# Tuning a nanobody against a DUF1844 protein

The target was a DUF1844 domain-containing protein from Alphaproteobacteria, possibly just one domain of it. The binder was a nanobody.

Target sequence: MSPDSSNEPVDVRLTADEALVLFDLLSRWTEGADVARPTPEMFETSAEPIALVGLLSQLQKQLVAPFERDFAEQVDRARARLMASYGEDFQLGA

Starting nanobody: QVQLVESGGGLVQAGGSLRLSCAASGRTSGKGYMGWFRQAPGKERDIVAAISFLDDTAYYADSVKGRFTISRDNAKNTVYLQMNSLKPEDTAVYYCNAFNPGSPYSLGADSWGQGTQVTVSS

The two are predicted to dock like this:
């Protein structure tokens, strides 16, 4: 039987900074109590937030920083480096 | 507010096993993980293991990998820590708590339960 699966994994390479910032964002959106998060109108369908949760699941399996005492500082430094590379006023769709 | 009760500690010889239980009552909403932490005399409380509410992915501190297993029973709102091949260095008070990344080290004293003592004799 030929292997043909919509669930076969796809490997994606992120920098450490990208992984930390994405993990922090997705963790806050998914599990945070007092966090602004996208409203349903920002998505075409629920498939999109489902995919984001999948990415969070993959990130948490590979990262140890979330469990370290200085996680917040690591995230702040990662944010600063990304903004230095792309600009503080970077916006999607501009 | 969540109420957490740790149990299952005791005195055991090196090489032995114990199973800790953490019964949670109240809400854990807004928290992504349940974790076990330990504090030995004169040391800070450190994470031992954590389990994700999202998909049950487990994290273990290097000092316990391969010896300890975290699991949960969602129907009973209970988290377990199976501790095998215990060493004298595992002697500590063990605590459980619900947390988000970064937050467990900033929680005040009122956020922790009494803990359960584990003593491993040589």
């Amino acid at each position: 039987m030929s292997p043909d699966s919509s669930n076969e994994p796809v490997d994606v390479r992120l920098t450490a900074d990208e992984a930390l910032v994405l993990f922090d964002l997705l963790s806050r959106w998914t599990e945070g109590a007092d966090v602004a998060r996208p409203t349903p109108e920002m998505f075409e369908t629920s498939a999109e937030p489902i995919a984001l949760v999948g990415l969070l699941s993959q990130l948490q399996k590979q990262l140890v920083a979330p469990f370290e005492r200085d996680f917040a500082e690591q995230v702040d430094r990662a944010r600063a480096r990304l903004m230095a590379s792309y600009g503080e006023d970077f916006q999607l769709g501009a | 507010q969540v109420q957490l009760v740790e149990s299952g500690g005791g005195l055991v010889q090196a090489g032995g096993s114990l199973r800790l239980s953490c019964a949670a009552s109240g809400r854990t909403s807004g928290k992504g993980y349940m974790g076990w932490f330990r504090q030995a005399p004169g040391k800070e409380r450190d994470i031992v293991a954590a389990i994700s509410f999202l998909d049950d992915t487990a994290y273990y501190a290097d000092s316990v990998k391969g010896r300890f297993t975290i699991s949960r029973d969602n129907a009973k709102n209970t988290v377990y820590l199976q501790m095998n091949s215990l060493k004298p260095e595992d002697t500590a008070v063990y605590y459980c708590n619900a947390f988000n990344p970064g937050s467990p080290y900033s929680l005040g004293a009122d956020s922790w339960g009494q803990g359960t003592q584990v003593t491993v004799s040589s």

The site on the target was mostly helical, spanning Phe23 to Glu31 and Val53 to Phe71, with Glu68 and Arg69 in a loop. Numbering runs sequentially along each chain, without an antibody scheme. All structures and changes in binding were computed, and none was checked by experiment.

Each step made one substitution in the nanobody and was compared with the current lead, initially the starting design.

## 1. Tyrosine 33 to arginine

With arginine replacing tyrosine 33 in CDR1, the design came out far behind in the prediction. The tyrosine had hydrogen-bonded to the target's Gln60 and rested against its Phe67. The variant could not be docked reliably, so its contacts were unknown, but a flexible, charged chain was probably a poor replacement for a ring beside Phe67.

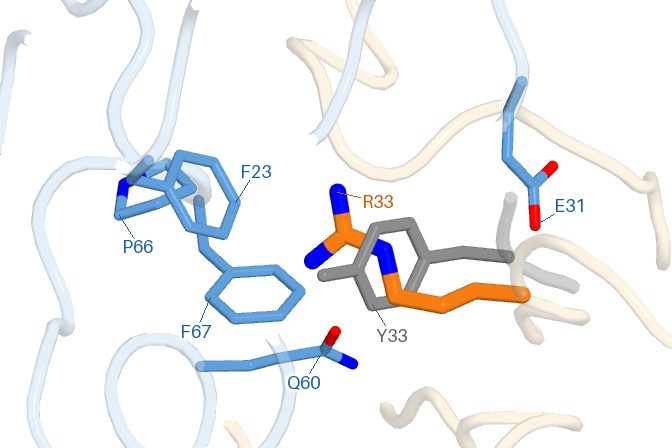
Tyrosine 33 (gray) to arginine (orange), with target residues including Gln60 and Phe67 in blue. Only one of the repeated predictions is pictured each time, with dashes for its possible hydrogen bonds; the text counts only contacts that most of the models share.

## 2. Serine 52 to glycine

Changing serine 52 in CDR2 to glycine reduced predicted binding. The serine's hydrogen bond to target Gln60 disappeared, and glycine made no lasting contact. The binder's Leu54 and Asp55 also lost contacts, which suggested that the serine helped seat the loop. New contacts from CDR3 did not compensate.

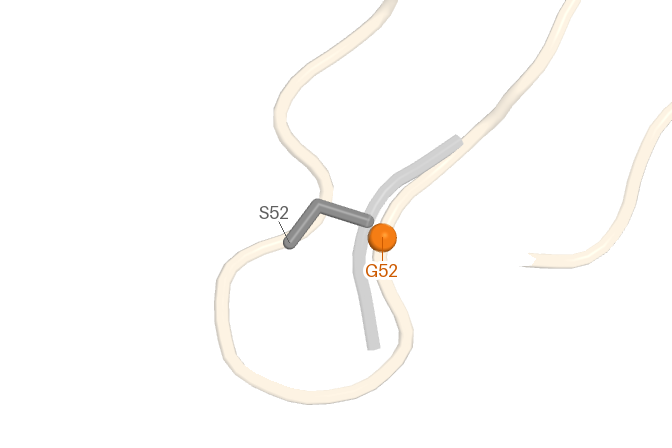
Serine 52 to glycine, with the old binder laid onto the new pose and no target residue near enough to draw.

## 3. Tyrosine 105 to lysine

Lysine in place of tyrosine 105, in CDR3, ranked worse. The ring had lain against target Arg69, and the variant yielded no trustworthy pose. Putting a positive charge beside that arginine may have been unfavorable.

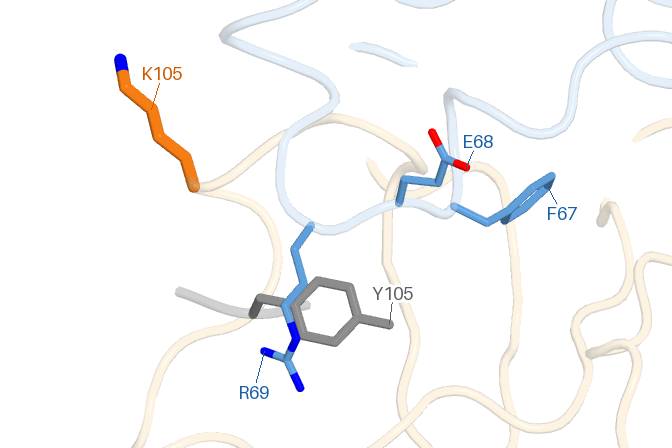
Tyrosine 105 to lysine, laid onto the earlier pose beside target Phe67, Glu68 and Arg69.

## 4. Proline 101 to serine

The modelled interaction got stronger when CDR3 proline 101 became serine, and this design became the current lead. Proline had touched the target's Phe23, Pro66 and Phe71. Serine kept only Phe23 but hydrogen-bonded to target Glu31 through both side chain and backbone. Proline lacks a hydroxyl and a backbone NH, so this new bonding plausibly explained the gain. The binder's Pro104 also reached target Phe67, while Ile47 lost touch with it.

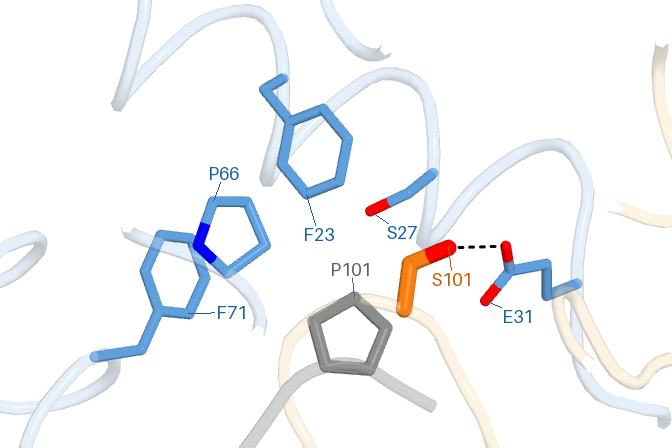
Proline 101 to serine, near target Phe23, Glu31, Pro66 and Phe71.

## 5. Leucine 54 to glutamine

Substituting glutamine for leucine 54 in CDR2 gave a design predicted to bind worse. Leucine had nestled against Val53, Leu56 and Ser57 on a target helix, whereas glutamine only grazed Ser57 and Gln60. The binder's Ser52 also lost its bond to Gln60. A polar amide seemed ill-suited to this largely hydrophobic patch.

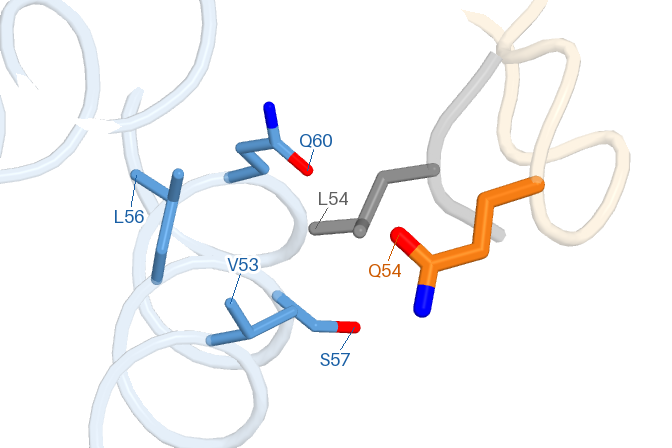
Leucine 54 to glutamine, near target Val53, Leu56, Ser57 and Gln60.

## 6. Tyrosine 105 to phenylalanine

Trimming tyrosine 105 to phenylalanine put the design behind in the prediction. Both rings lay against target Glu68 and Arg69, so the contacts did not explain the drop. The hydroxyl may have suited these charged surroundings, though no hydrogen bond from it appeared.

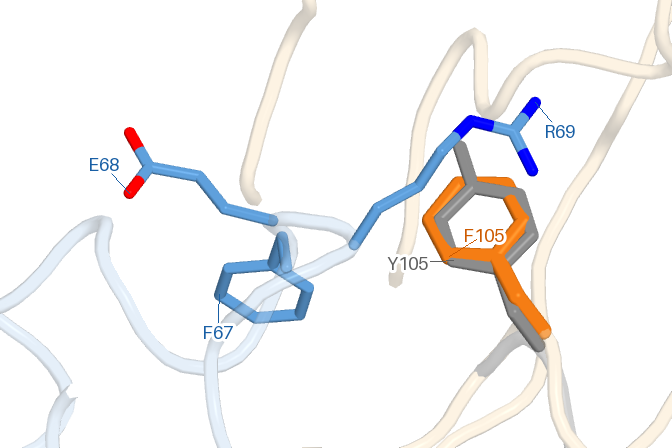
Tyrosine 105 to phenylalanine, beside target Phe67, Glu68 and Arg69.

## 7. Aspartate 55 to asparagine

Predicted binding improved when CDR2 aspartate 55 became asparagine, and the current lead now carried both Ser101 and Asn55. Aspartate had formed a hydrogen bond with target Ser57 and a salt bridge with Lys61. Asparagine gave up the salt bridge, kept the Ser57 bond and also bonded to that residue's backbone. Unlike a carboxylate, an amide can donate to a backbone carbonyl. This may have outweighed losing both the charge pair and the bond from binder Tyr33 to target Gln60.

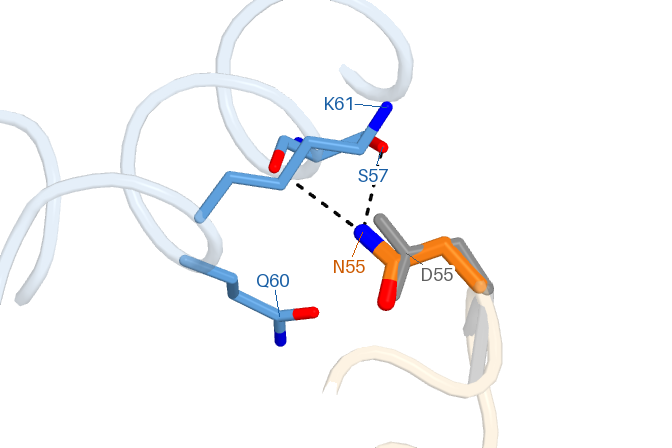
Aspartate 55 to asparagine, near target Ser57, Gln60 and Lys61.

## 8. Tyrosine 59 to lysine

Exchanging CDR2 tyrosine 59 for lysine weakened the modelled interaction. Tyrosine had covered target Val64 and Phe67. Lysine still touched Phe67 but left Val64, lying against target Lys61 and bonding to its backbone. Although contacts were gained elsewhere, a ring probably suited this nonpolar surface better than a positive chain beside another lysine.

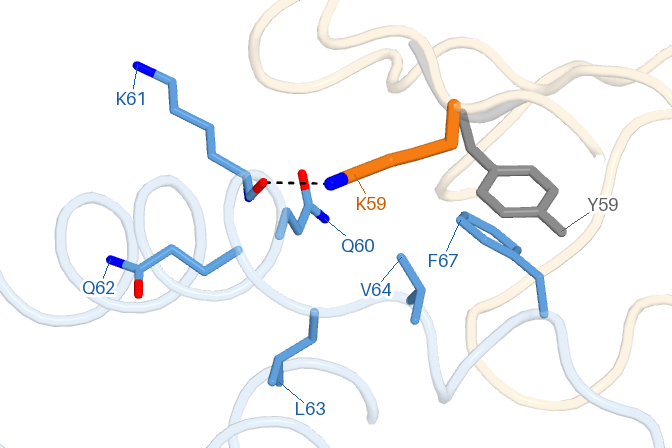
Tyrosine 59 to lysine, near target Lys61, Val64 and Phe67.

## 9. Proline 104 to arginine

Arginine at CDR3 position 104 ranked worse than the proline it replaced. Proline had sat against target Phe67, while arginine lay against target Arg28, bringing like charges together. The binder's Ser103 gained contacts with Asp24 and Phe71, but Tyr105 came away from Arg69. Lost packing and repulsion probably both contributed.

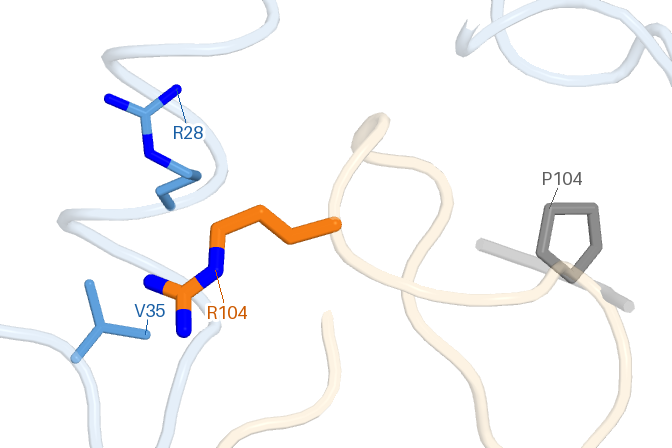
Proline 104 to arginine, with the old binder laid onto the new pose near target Arg28 and Val35.

## 10. Asparagine 100 to aspartate

Turning CDR3 asparagine 100 into aspartate left predicted binding essentially unchanged, and the current lead stayed. Asparagine had only brushed target Glu31 and Gly32, and aspartate only brushed Glu31. The contact was apparently too slight for the added charge to matter.

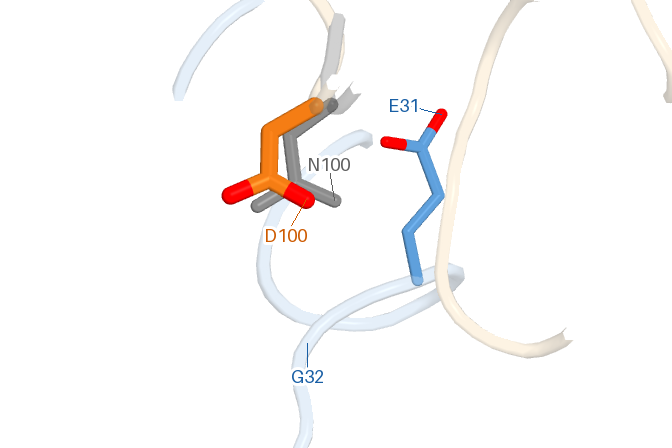
Asparagine 100 to aspartate, beside target Glu31 and Gly32.

## 11. Asparagine 100 to leucine

The change from asparagine 100 to leucine ranked about level with the current lead and was not kept. Leucine, too, scarcely reached target Glu31. With polar, acidic and hydrophobic residues faring alike, this side chain seemed peripheral to the interface.

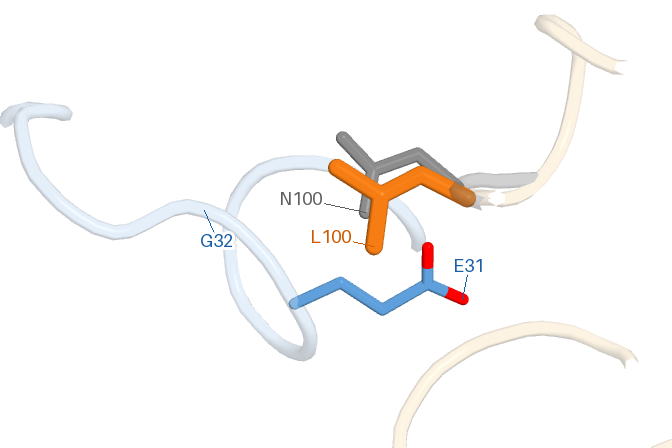
Asparagine 100 to leucine, beside target Glu31 and Gly32.

## 12. Glycine 102 to asparagine

Replacing CDR3 glycine 102 with asparagine came out ahead in the prediction, so Asn102 joined Ser101 and Asn55 in the current lead. Glycine had hardly touched target Phe23, Pro66 and Phe71. Asparagine hydrogen-bonded to Asp24 and fitted against Ser27 and Phe71, apparently filling unused space. The binder's Asn55 and Ser101 also gained bonds to target Gln60, and Asn55 settled against Lys61.

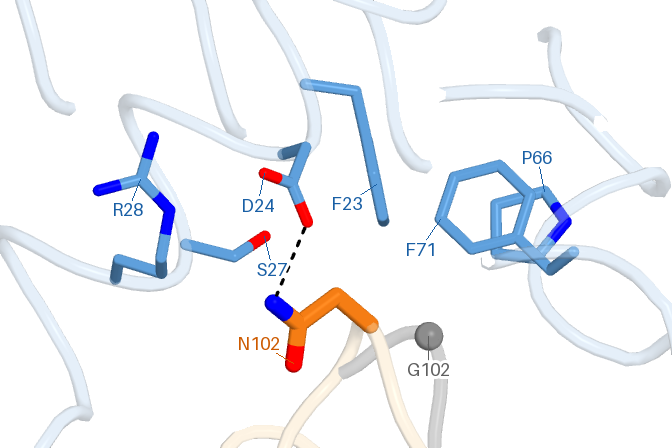
Glycine 102 to asparagine, among target residues including Asp24, Ser27 and Phe71.

## 13. Serine 101 to isoleucine

Predicted binding fell sharply when serine 101 became isoleucine. The larger residue kept the Phe23 contact and the backbone bond to Glu31, and added packing with target Pro66, Phe67 and Phe71. However, the side-chain bonds to Glu31 and Gln60 vanished, and the binder's Asn102 lost Asp24 and Ser27. As with proline, hydrophobic contact seemed worth less here than a small hydroxyl's bonds.

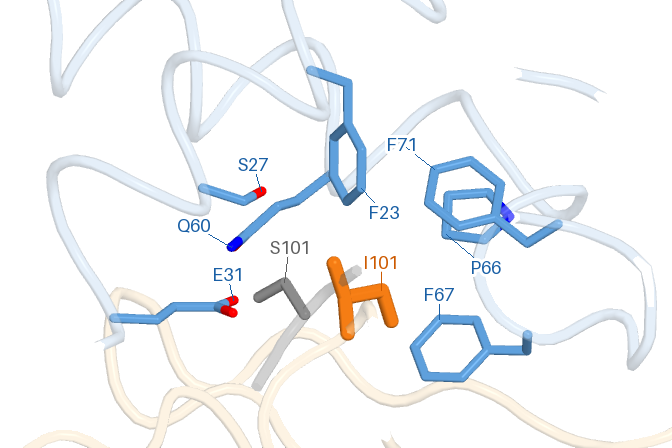
Serine 101 to isoleucine, among target residues including Phe23, Glu31, Gln60 and Phe67.

## 14. Asparagine 102 to serine

The design with asparagine 102 shortened to serine was predicted to bind worse. Serine still bonded to target Asp24 and touched Phe71, but no longer reached Ser27. Together with the glycine comparison, this suggested that filling the space mattered as well as making the bond.

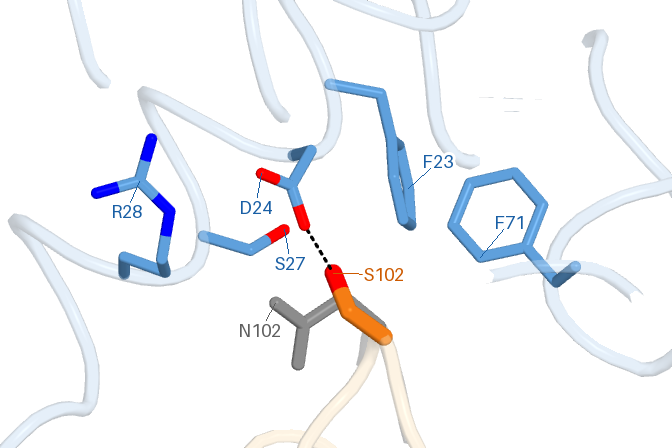
Asparagine 102 to serine, near target Asp24, Ser27 and Phe71.

## 15. Serine 52 to arginine

Swapping serine 52 for arginine ranked far worse. Arginine kept a hydrogen bond to target Gln60 and pressed against it and Ser57, but the binder's Leu54 lost its hold on Val53, Leu56 and Ser57. The long chain probably crowded the leucine off its patch. Glycine had also disturbed Leu54, so this position seemed to need a side chain, but a small one.

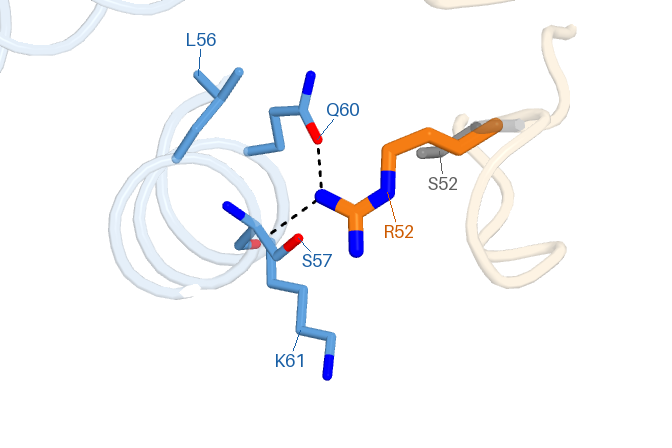
Serine 52 to arginine, near target Leu56, Ser57, Gln60 and Lys61.

## 16. Proline 104 to valine

The modelled interaction got weaker with valine in place of proline 104. Proline had by now been touching both target Pro66 and Phe67, and valine kept only Phe67. The binder's Phe99 lost Phe67 and Asn102 lost Phe71, though Ala50 and Asn100 gained contacts. Since arginine had also fallen behind, proline's rigid ring may have helped shape CDR3.

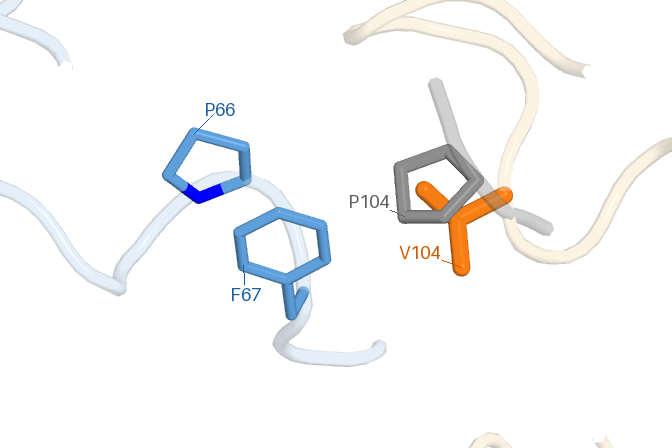
Proline 104 to valine, beside target Pro66 and Phe67.

## 17. Tyrosine 33 to phenylalanine

Converting tyrosine 33 to phenylalanine made no appreciable difference in the prediction, so tyrosine stayed. Both rings rested on target Gln60 and Phe67, although the binder's Asn55 lost its bond to Gln60. Set beside the arginine result, this suggested that the ring mattered more than its hydroxyl.

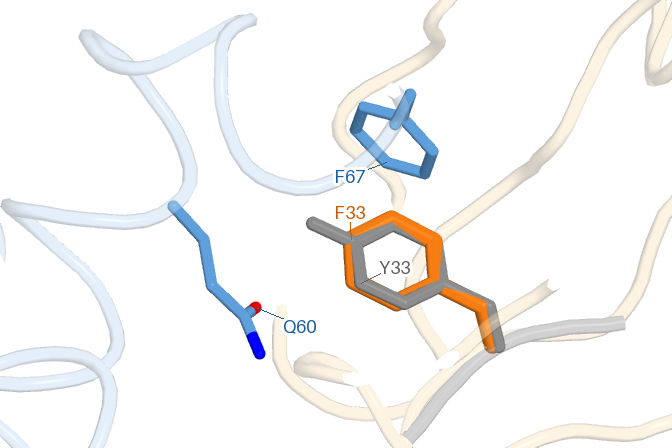
Tyrosine 33 to phenylalanine, beside target Gln60 and Phe67.

## 18. Serine 101 to arginine

With serine 101 changed to arginine, the design was predicted to bind much worse. Arginine packed broadly and formed salt bridges with target Asp24 and Glu31, but it approached the like-charged Arg28 and lost serine's bond to Gln60. As with isoleucine, the binder's Asn102 lost Asp24 and Ser27. Bulk at 101 therefore appeared to displace a useful neighbor, whatever contacts it added.

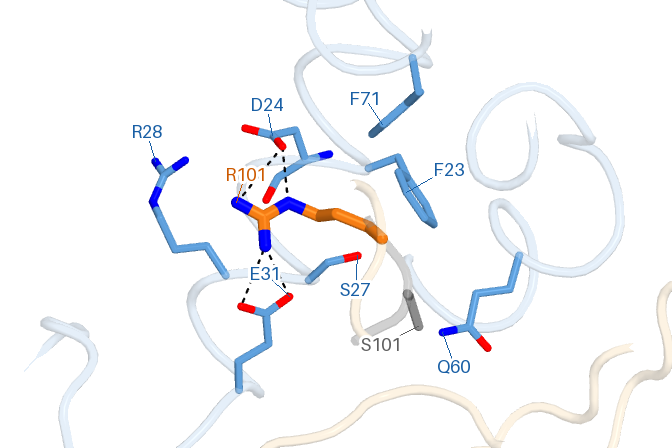
Serine 101 to arginine, among target residues including Asp24, Arg28, Glu31 and Gln60.

## The resulting design

The best design came from step 12 and combined proline 101 to serine, aspartate 55 to asparagine and glycine 102 to asparagine. It came out far ahead of the start in the prediction, with a confidently modelled interface.

Final nanobody: QVQLVESGGGLVQAGGSLRLSCAASGRTSGKGYMGWFRQAPGKERDIVAAISFLNDTAYYADSVKGRFTISRDNAKNTVYLQMNSLKPEDTAVYYCNAFNSNSPYSLGADSWGQGTQVTVSS

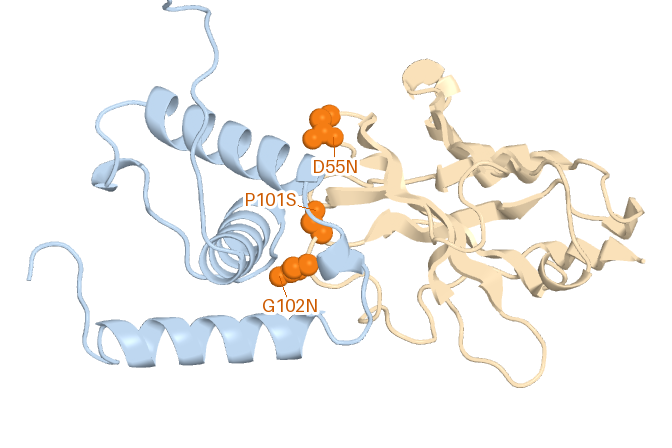
The final complex, with the target pale blue, the binder pale orange and the side chains that differ from the start as orange spheres.

## What this target wants from a binder

The predictions favored rings around the target's Phe67: an aromatic residue at binder position 33, tyrosine at 59 and proline at 104. The binder's Ile47 and Phe99 also packed there but were never varied. Leucine at 54 suited the target's Val53 and Leu56, and tyrosine at 105 suited Glu68 and Arg69. Framework residues Glu44, Arg45 and Asp46 also engaged target Arg69, though their contribution went untested.

At the polar contacts, the predictions favored compact, neutral hydrogen-bonding side chains. Serine at binder position 52 met target Gln60, and asparagine at 55 met Ser57 and Gln60. Serine at 101 bonded to Glu31 and Gln60 while leaving room for asparagine at 102 to reach Asp24 and Ser27. Position 100 tolerated both alternatives tried.

The predictions argued against bulk at 52 or 101, shrinking 52 or 102, and a polar replacement at 54. Every added lysine or arginine ranked worse, in several cases near the target's own Arg28, Lys61 or Arg69. Extra contacts were a poor guide when making them cost a neighboring residue its place.